# Shaping a nanobody against an Acidilobus acylphosphatase

On this acylphosphatase from Acidilobus, a binder must cover helix and strand surfaces where aliphatic side chains lie among charged ones. The chemical problem is to bury nonpolar atoms without depriving nearby charges of water or a partner.

Target sequence: MRPYSLSWVREVPEACKRIRVTGVVQGVGFRAYVRRHATMLGLTGYAKNMPDGSVEIVAQGQEKSIEELLQQLRESHFDIDNIEVEDLTGCNYAHFTTM

Starting nanobody: QVQLQESGGGLVQPGGSLRLSCAASGFTINDATMSWVRQAPGEGREWVSSILAKSSMTFYAKSVKGRFTIARDNVKNTLYLLMDSLKSDDTAVYYCAKIKGLNIKGAISWGQGTQVTVSS

The predicted pose of the binder on its target:
Amino acid sequence: MRPYSLSWVREVPEACKRIRVTGVVQGVGFRAYVRRHATMLGLTGYAKNMPDGSVEIVAQGQEKSIEELLQQLRESHFDIDNIEVEDLTGCNYAHFTTM
Amino acid sequence: QVQLQESGGGLVQPGGSLRLSCAASGFTINDATMSWVRQAPGEGREWVSSILAKSSMTFYAKSVKGRFTIARDNVKNTLYLLMDSLKSDDTAVYYCAKIKGLNIKGAISWGQGTQVTVSS
């Protein structure tokens, strides 16, 4: 958050999405793939292994960049069962990391 | 109760066009990720296209990208699939689906389907 911004300074709104990916996505290099592609797209956030075997991705940035990341995930060589997407608010990530 | 009713299928020649409609009731279509899925004779179901809930983001299978367009009309609570440059390989029953995610494995509910037949 930038508390000194004027209330009506028009910026292109960033989006923030939580993306849950199920399938054979842990222990196969998937989080590294996500970090590499998200970083190239200028996205910040994280990719995290979850206890249920899924990977949680939070991606913050331009909506078109998030759309491209999602398309890259679907077209990847990984054995993905499903990708679920929901909106988030209040994101403030400086980099894209893996967890 | 969620209900999905597809329409607009038919017989068309290769290179032709069709518009499929899916009238939704029991939920607000903009609140769900909506998809088209097709099933050719003797084959499994194939995901065709999705439009994300509350978003303009759309996704297409490689086999239809550039030829098909998914669209949502929130006033009519209706999902569309505009199909151009149809090929014989597009012959299938087309289903509208309310899906959690971007894969048919997340399907919550299906319509009854509409037949599209592309033949010369």
């Amino acid at each position: 958050m930038r508390p000194y911004s004027l209330s009506w300074v028009r910026e292109v709104p960033e989006a923030c999405k939580r993306i849950r990916v199920t399938g054979v996505v842990q222990g196969v290099g998937f989080r590294a793939y996500v970090r590499r592609h998200a970083t190239m797209l200028g996205l910040t956030g994280y990719a995290k292994n979850m206890p249920d075997g899924s990977v949680e991705i939070v991606a913050q940035g331009q909506e078109k960049s998030i759309e491209e990341l999602l398309q890259q995930l679907r077209e990847s060589h990984f054995d993905i069962d499903n990708i679920e997407v929901e909106d988030l608010t209040g994101c403030n990530y400086a980099h894209f990391t893996t967890m | 109760q969620v209900q999905l009713q597809e329409s607009g299928g038919g017989l068309v020649q290769p290179g032709g066009s069709l518009r499929l409609s899916c009238a939704a009731s029991g939920f607000t279509i903009n609140d769900a990720t909506m998809s088209w899925v097709r099933q050719a004779p003797g084959e499994g179901r194939e995901w065709v296209s999705s439009i994300l809930a509350k978003s303009s983001m759309t996704f297409y299978a490689k086999s239809v990208k550039g030829r098909f367009t998914i669209a949502r009309d929130n006033v009519k609570n209706t999902l569309y699939l505009l199909m151009d440059s149809l090929k014989s390989d597009d012959t299938a029953v087309y289903y509208c689906a309310k899906i959690k995610g971007l894969n048919i494995k997340g399907a919550i509910s299906w319509g009854q389907g509409t037949q599209v037949t592309v033949s010369s």

All structures and binding outcomes here are computed, and none is measured. Numbering is sequential along each chain and follows no antibody scheme. Each step makes one mutation in the running best, initially the starting nanobody.

## The helix face and the strand edge

The first step, M57L, alters a CDR2 methionine resting against the target's helical E63, I66 and E67. Predicted recognition is poorer. No reliable pose emerges, but branched leucine may lack methionine's reach.

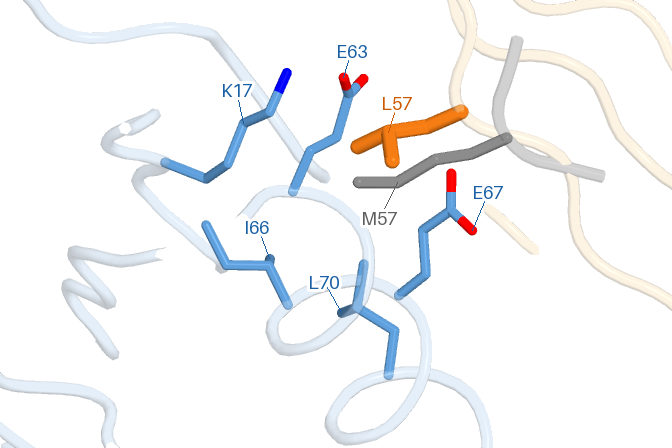
M57L beside target E63, I66 and E67, with the old side chain gray, the new one orange and target residues blue. Each close-up shows one of several predicted models, with close polar atoms joined by dashes; the text follows the consensus of the predictions, so the two can differ.

In CDR3, L102W replaces a leucine that touches target R74 and I83 and hydrogen-bonds through its backbone to N82 and the I83 backbone. This binder is expected to bind less tightly. Its placement is uncertain, though the indole may be too bulky here.

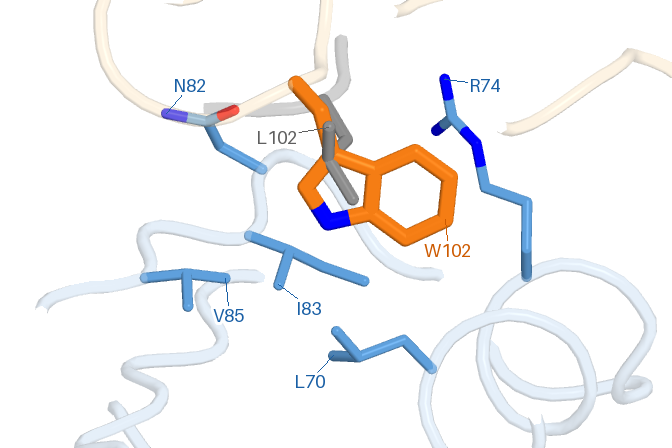
L102W near target R74, N82 and I83.

G101P changes a glycine that only grazes target N82, I83 and E84. The modelled variant is a much weaker binder, with no dependable pose. Proline plausibly forbids a backbone conformation that the loop needs along the strand.

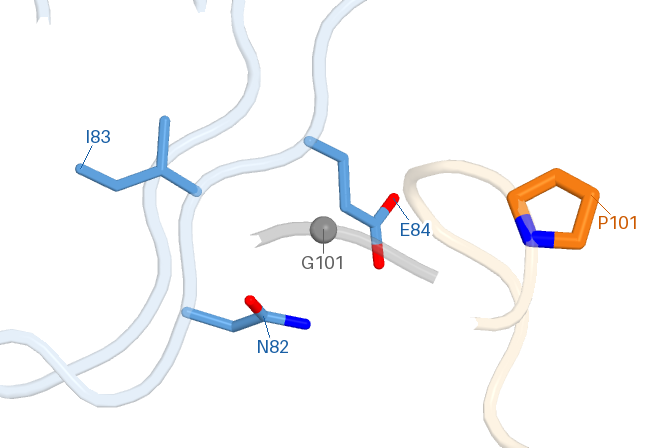
G101P laid onto the earlier design's pose, beside target N82, I83 and E84.

N103F replaces an asparagine that contacts target D81 and N82 and hydrogen-bonds to the D81 backbone. The mutation raises predicted affinity and enters the running best. The ring gives up that bond but also reaches target R74, I80 and I83, probably burying more nonpolar surface. Binder L102 stops packing against target R74, while the backbone of binder Y60 gains a hydrogen bond to target Q71.

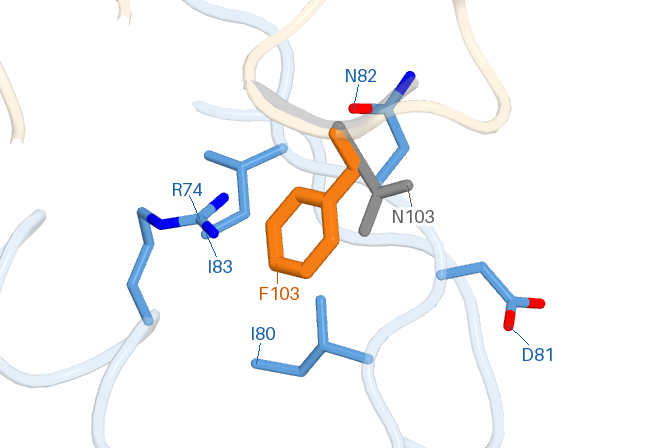
N103F among target R74, I80, D81, N82 and I83.

## Polar contacts and the CDR3 periphery

T58R alters a residue whose backbone hydrogen-bonds to target E67. Computed binding is about the same, so threonine stays. Arginine keeps the bond and adds no salt bridge, suggesting that the main chain does the work here.

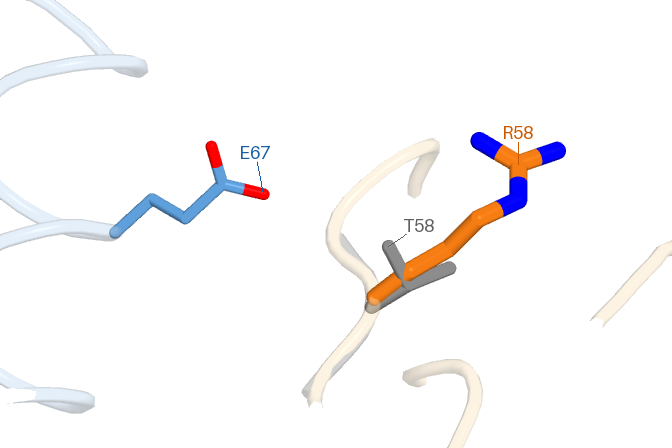
T58R beside target E67.

F103E puts a carboxylate in place of the ring spanning target R74 and I80 through I83. Predicted recognition is poorer. Glutamate forms a salt bridge with R74 but loses I80 and I83, and the charge pair apparently cannot repay the lost nonpolar contact.

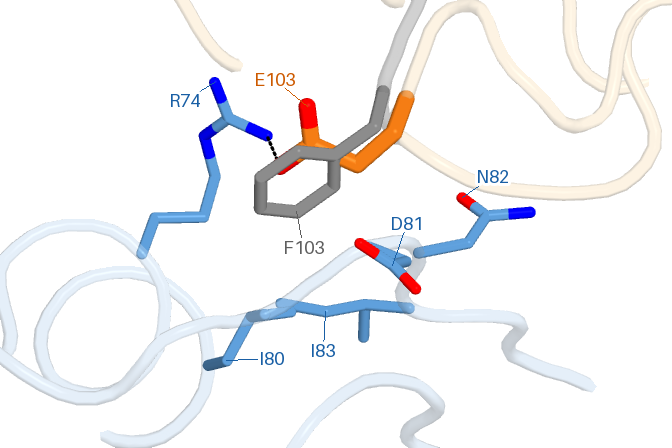
F103E with target R74, I80 and I83.

I108A trims a CDR3 residue that has no persistent contact with the target. This binder is expected to bind about as tightly as the running best, which is retained. Alanine likewise makes no lasting contact.

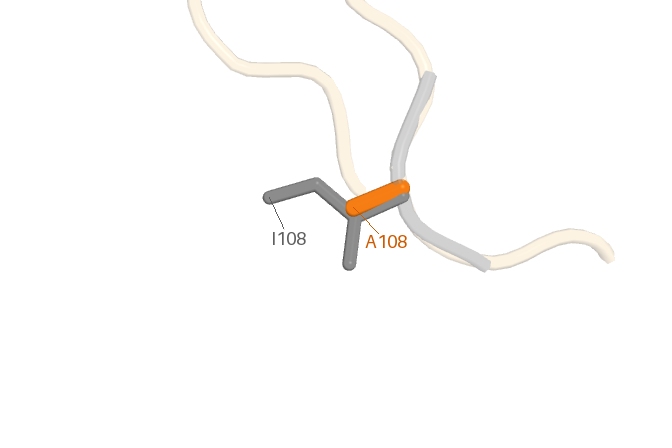
I108A, with no target residue close enough to draw.

## Packing against the helix and strand

M57L returns, now in the F103 background, where the methionine touches target K17 as well as E63, I66 and E67. The modelled variant is again a weaker binder and cannot be placed reliably. The CDR3 change seemingly does not relieve leucine's poor fit.

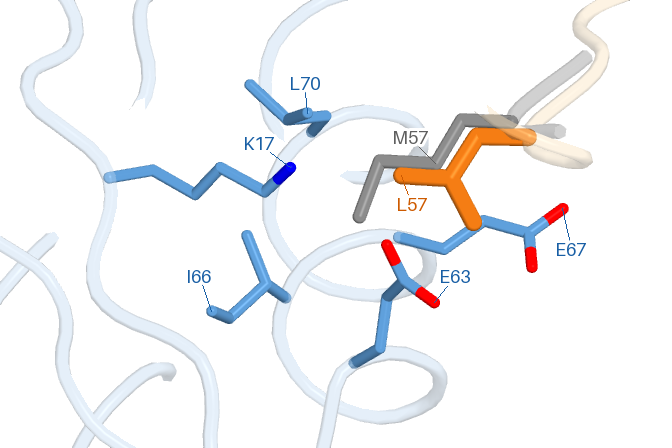
M57L near target K17, E63, I66 and E67.

L102V shortens the leucine that lies against target I83 and makes backbone hydrogen bonds to R74, N82 and I83. Predicted affinity falls sharply, and the pose is unresolved. Together with the tryptophan result, this suggests a site sensitive to both size and shape.

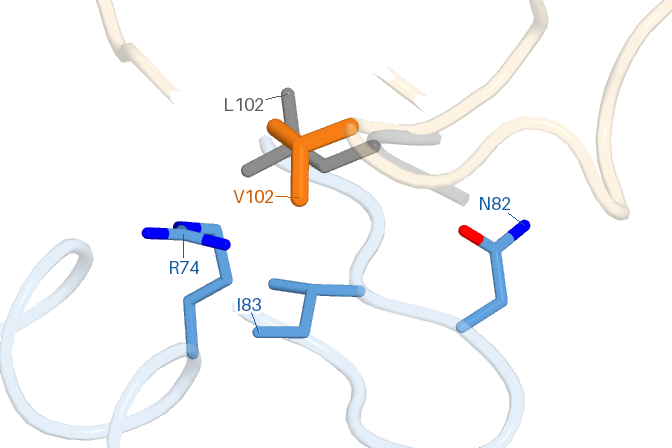
L102V beside target R74, N82 and I83.

M57Y substitutes a phenol for the methionine contacting target K17, E63, I66 and E67. It strengthens computed binding and is carried forward. Tyrosine keeps those neighbours, adds L70 and hydrogen-bonds to both the side chain and backbone of E63, any of which may help in this background. Binder F59 exchanges target E67 for R74, and binder Y60 loses its bond to target Q71.

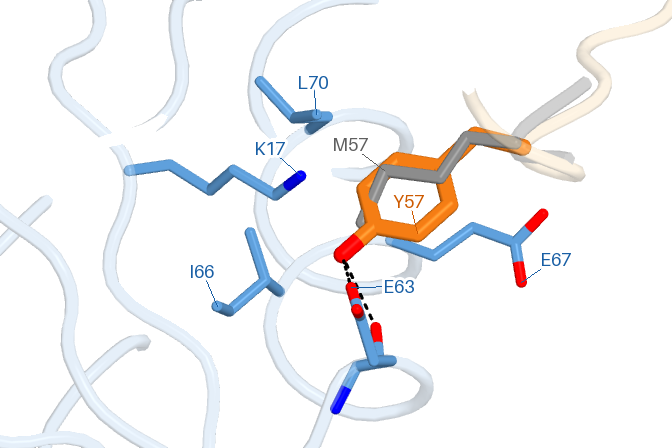
M57Y among target K17, E63, I66, E67 and L70.

F59L replaces the CDR2 ring now lying across target L70, Q71 and R74. Predicted recognition is better, making this the running best. Leucine retains L70 and Q71; binder Y60 regains its bond to target Q71, while binder Y57 loses its bond to the target E63 backbone. The smaller side chain may let this segment settle more comfortably against the helix.

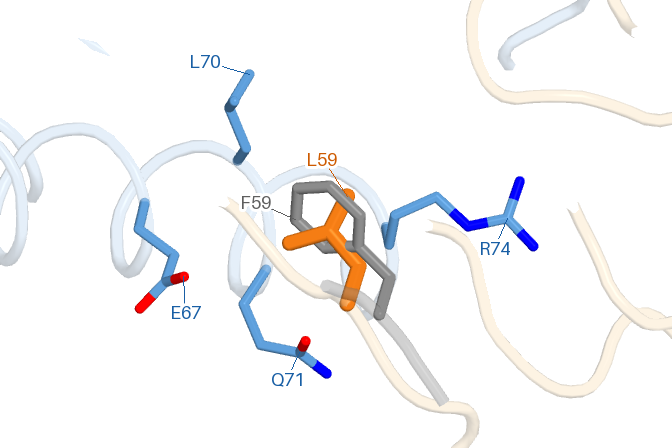
F59L beside target L70, Q71 and R74.

L52H changes the CDR2 leucine that meets target V85. The modelled variant is a far weaker binder. No trustworthy pose is available, but a polar imidazole is probably a poor partner for valine.

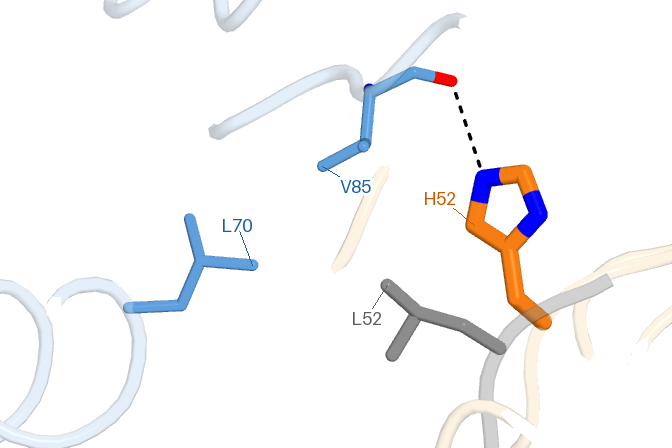
L52H near target L70 and V85.

Y57M, made with binder L59 in place, removes the tyrosine that hydrogen-bonds to target E63 and touches K17, I66, E67 and L70. Predicted affinity is essentially unchanged, and tyrosine stays. Methionine now covers the same residues, while binder S56 picks up a hydrogen bond to target E63. This possible compensation suggests that tyrosine's advantage depends on its neighbours.

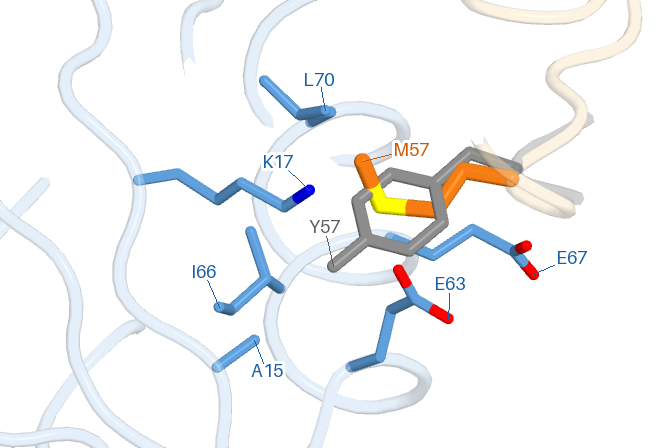
Y57M among target K17, E63, I66, E67 and L70.

## The CDR3 flanks and the CDR2 surface

I99M alters a CDR3 isoleucine with no sustained target contact. It strengthens computed binding and joins the running best. Methionine makes no sustained contact either, so the contacts do not explain the gain.

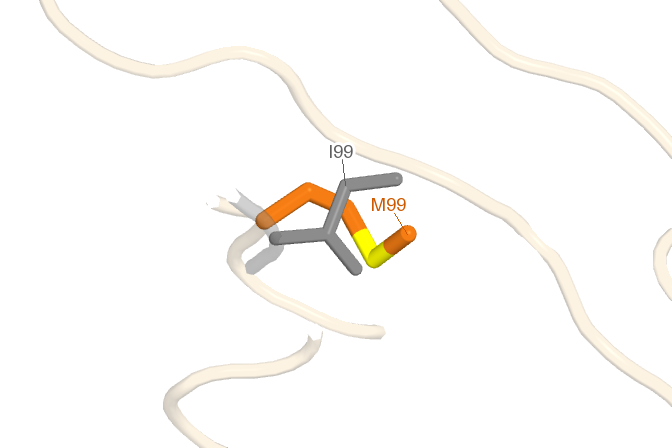
I99M, with no target residue within drawing range.

Y57W enlarges the ring that sits against target K17, E63, I66, E67 and L70. Predicted recognition is much poorer. Tryptophan touches the same residues but lacks tyrosine's hydrogen bond to E63. Since methionine is tolerated without making that bond itself, the indole's bulk may also be responsible.

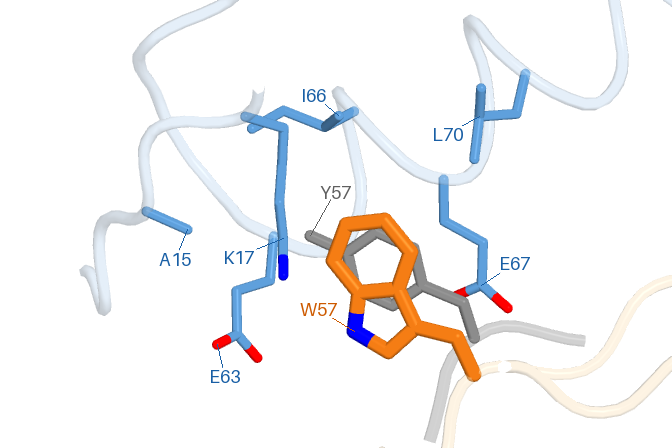
Y57W with target K17, E63, I66, E67 and L70.

L59I moves the branch point of the side chain touching target L70 and Q71. This binder is expected to bind far less tightly. The contacted residues are unchanged and offer no explanation, although branching next to the backbone may strain the local fit.

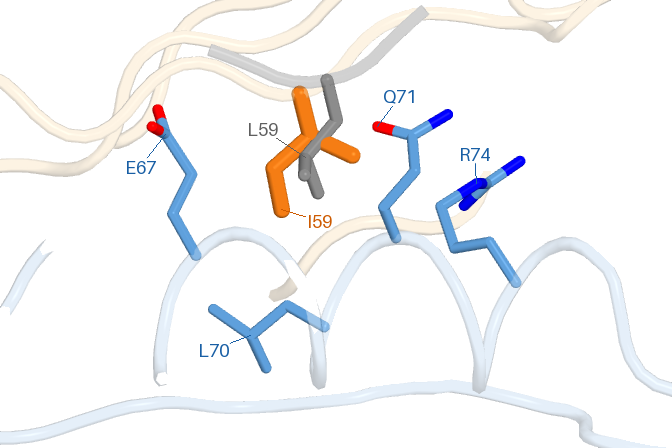
L59I beside target L70 and Q71.

K105Y replaces the CDR3 lysine that rests against target D81 and forms a salt bridge with it. The modelled variant is a much weaker binder. Tyrosine touches target N82 instead, and hydrogen bonds vanish between binder Y57 and target E63 and between binder K100 and target N82. The charge pair may help position the wider interface.

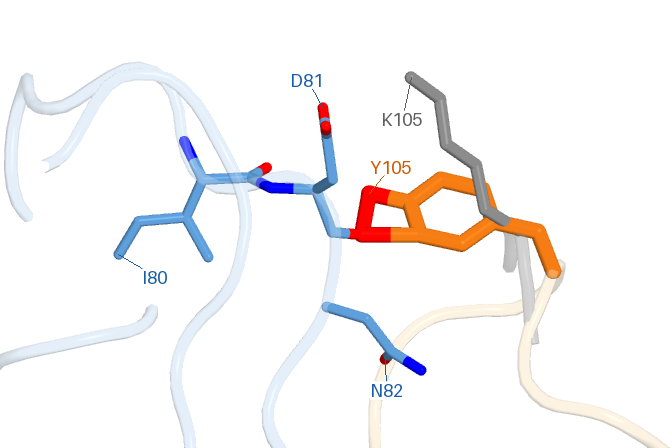
K105Y near target I80, D81 and N82.

F103N restores asparagine where the ring covers target R74 and I80 through I83. The reversion lowers predicted affinity. Asparagine keeps D81 and N82 and hydrogen-bonds to the I80 backbone, but loses R74 and I83. As with glutamate, a polar interaction seems worth less than the ring's broad coverage.

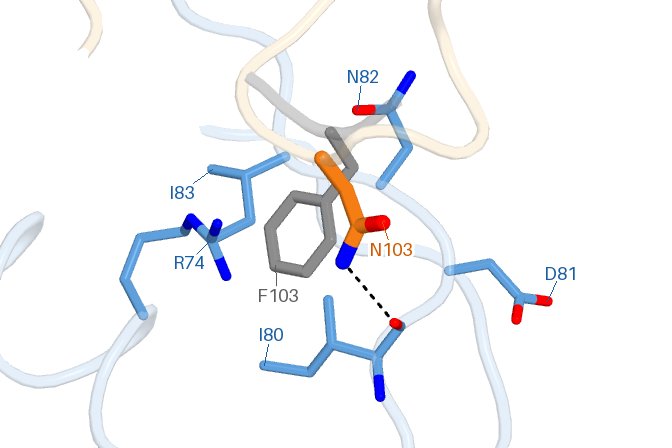
F103N among target R74, I80, D81, N82 and I83.

## The assembled interface

The best design overall is M57Y+F59L+I99M+N103F. Its interface is confidently modelled, and it is predicted to bind far better than the starting nanobody.

Final sequence: QVQLQESGGGLVQPGGSLRLSCAASGFTINDATMSWVRQAPGEGREWVSSILAKSSYTLYAKSVKGRFTIARDNVKNTLYLLMDSLKSDDTAVYYCAKMKGLFIKGAISWGQGTQVTVSS

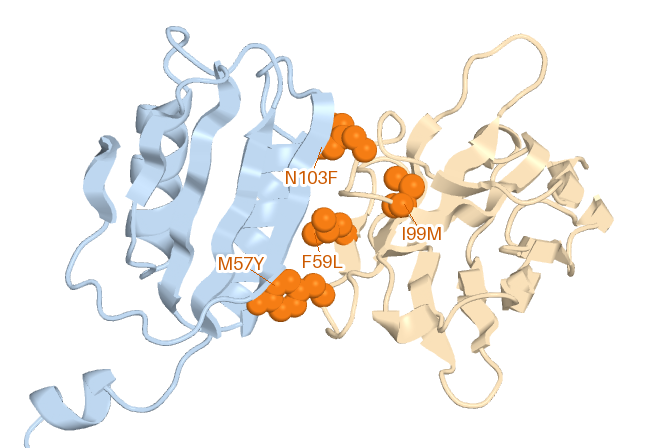
The whole final complex, with the target pale blue, the binder pale orange and the side chains of M57Y+F59L+I99M+N103F as orange spheres.

Along the target's helix, the predictions favor a long side chain at binder position 57 that spans target K17, E63, I66, E67 and L70. Tyrosine serves, as does methionine alongside binder L59. At position 59, leucine is preferred to phenylalanine against target L70 and Q71.

Along the strand, they favor binder L52 against target V85, binder G101 beside an L102 that pairs its backbone with target I83, and a phenyl ring at binder 103 covering target R74, I80 and I83. Binder K105 supplies a positive partner for target D81, and binder M99 helps for reasons that remain unclear.

The predictions disfavor leucine at binder position 57, tryptophan at 57 or 102, the β-branched replacements at 59 and 102, proline at 101, the polar replacements at 52 and 103, and tyrosine at 105. Overall, they point to closely fitted nonpolar side chains, with the backbone pairing and the salt bridge to target D81 preserved.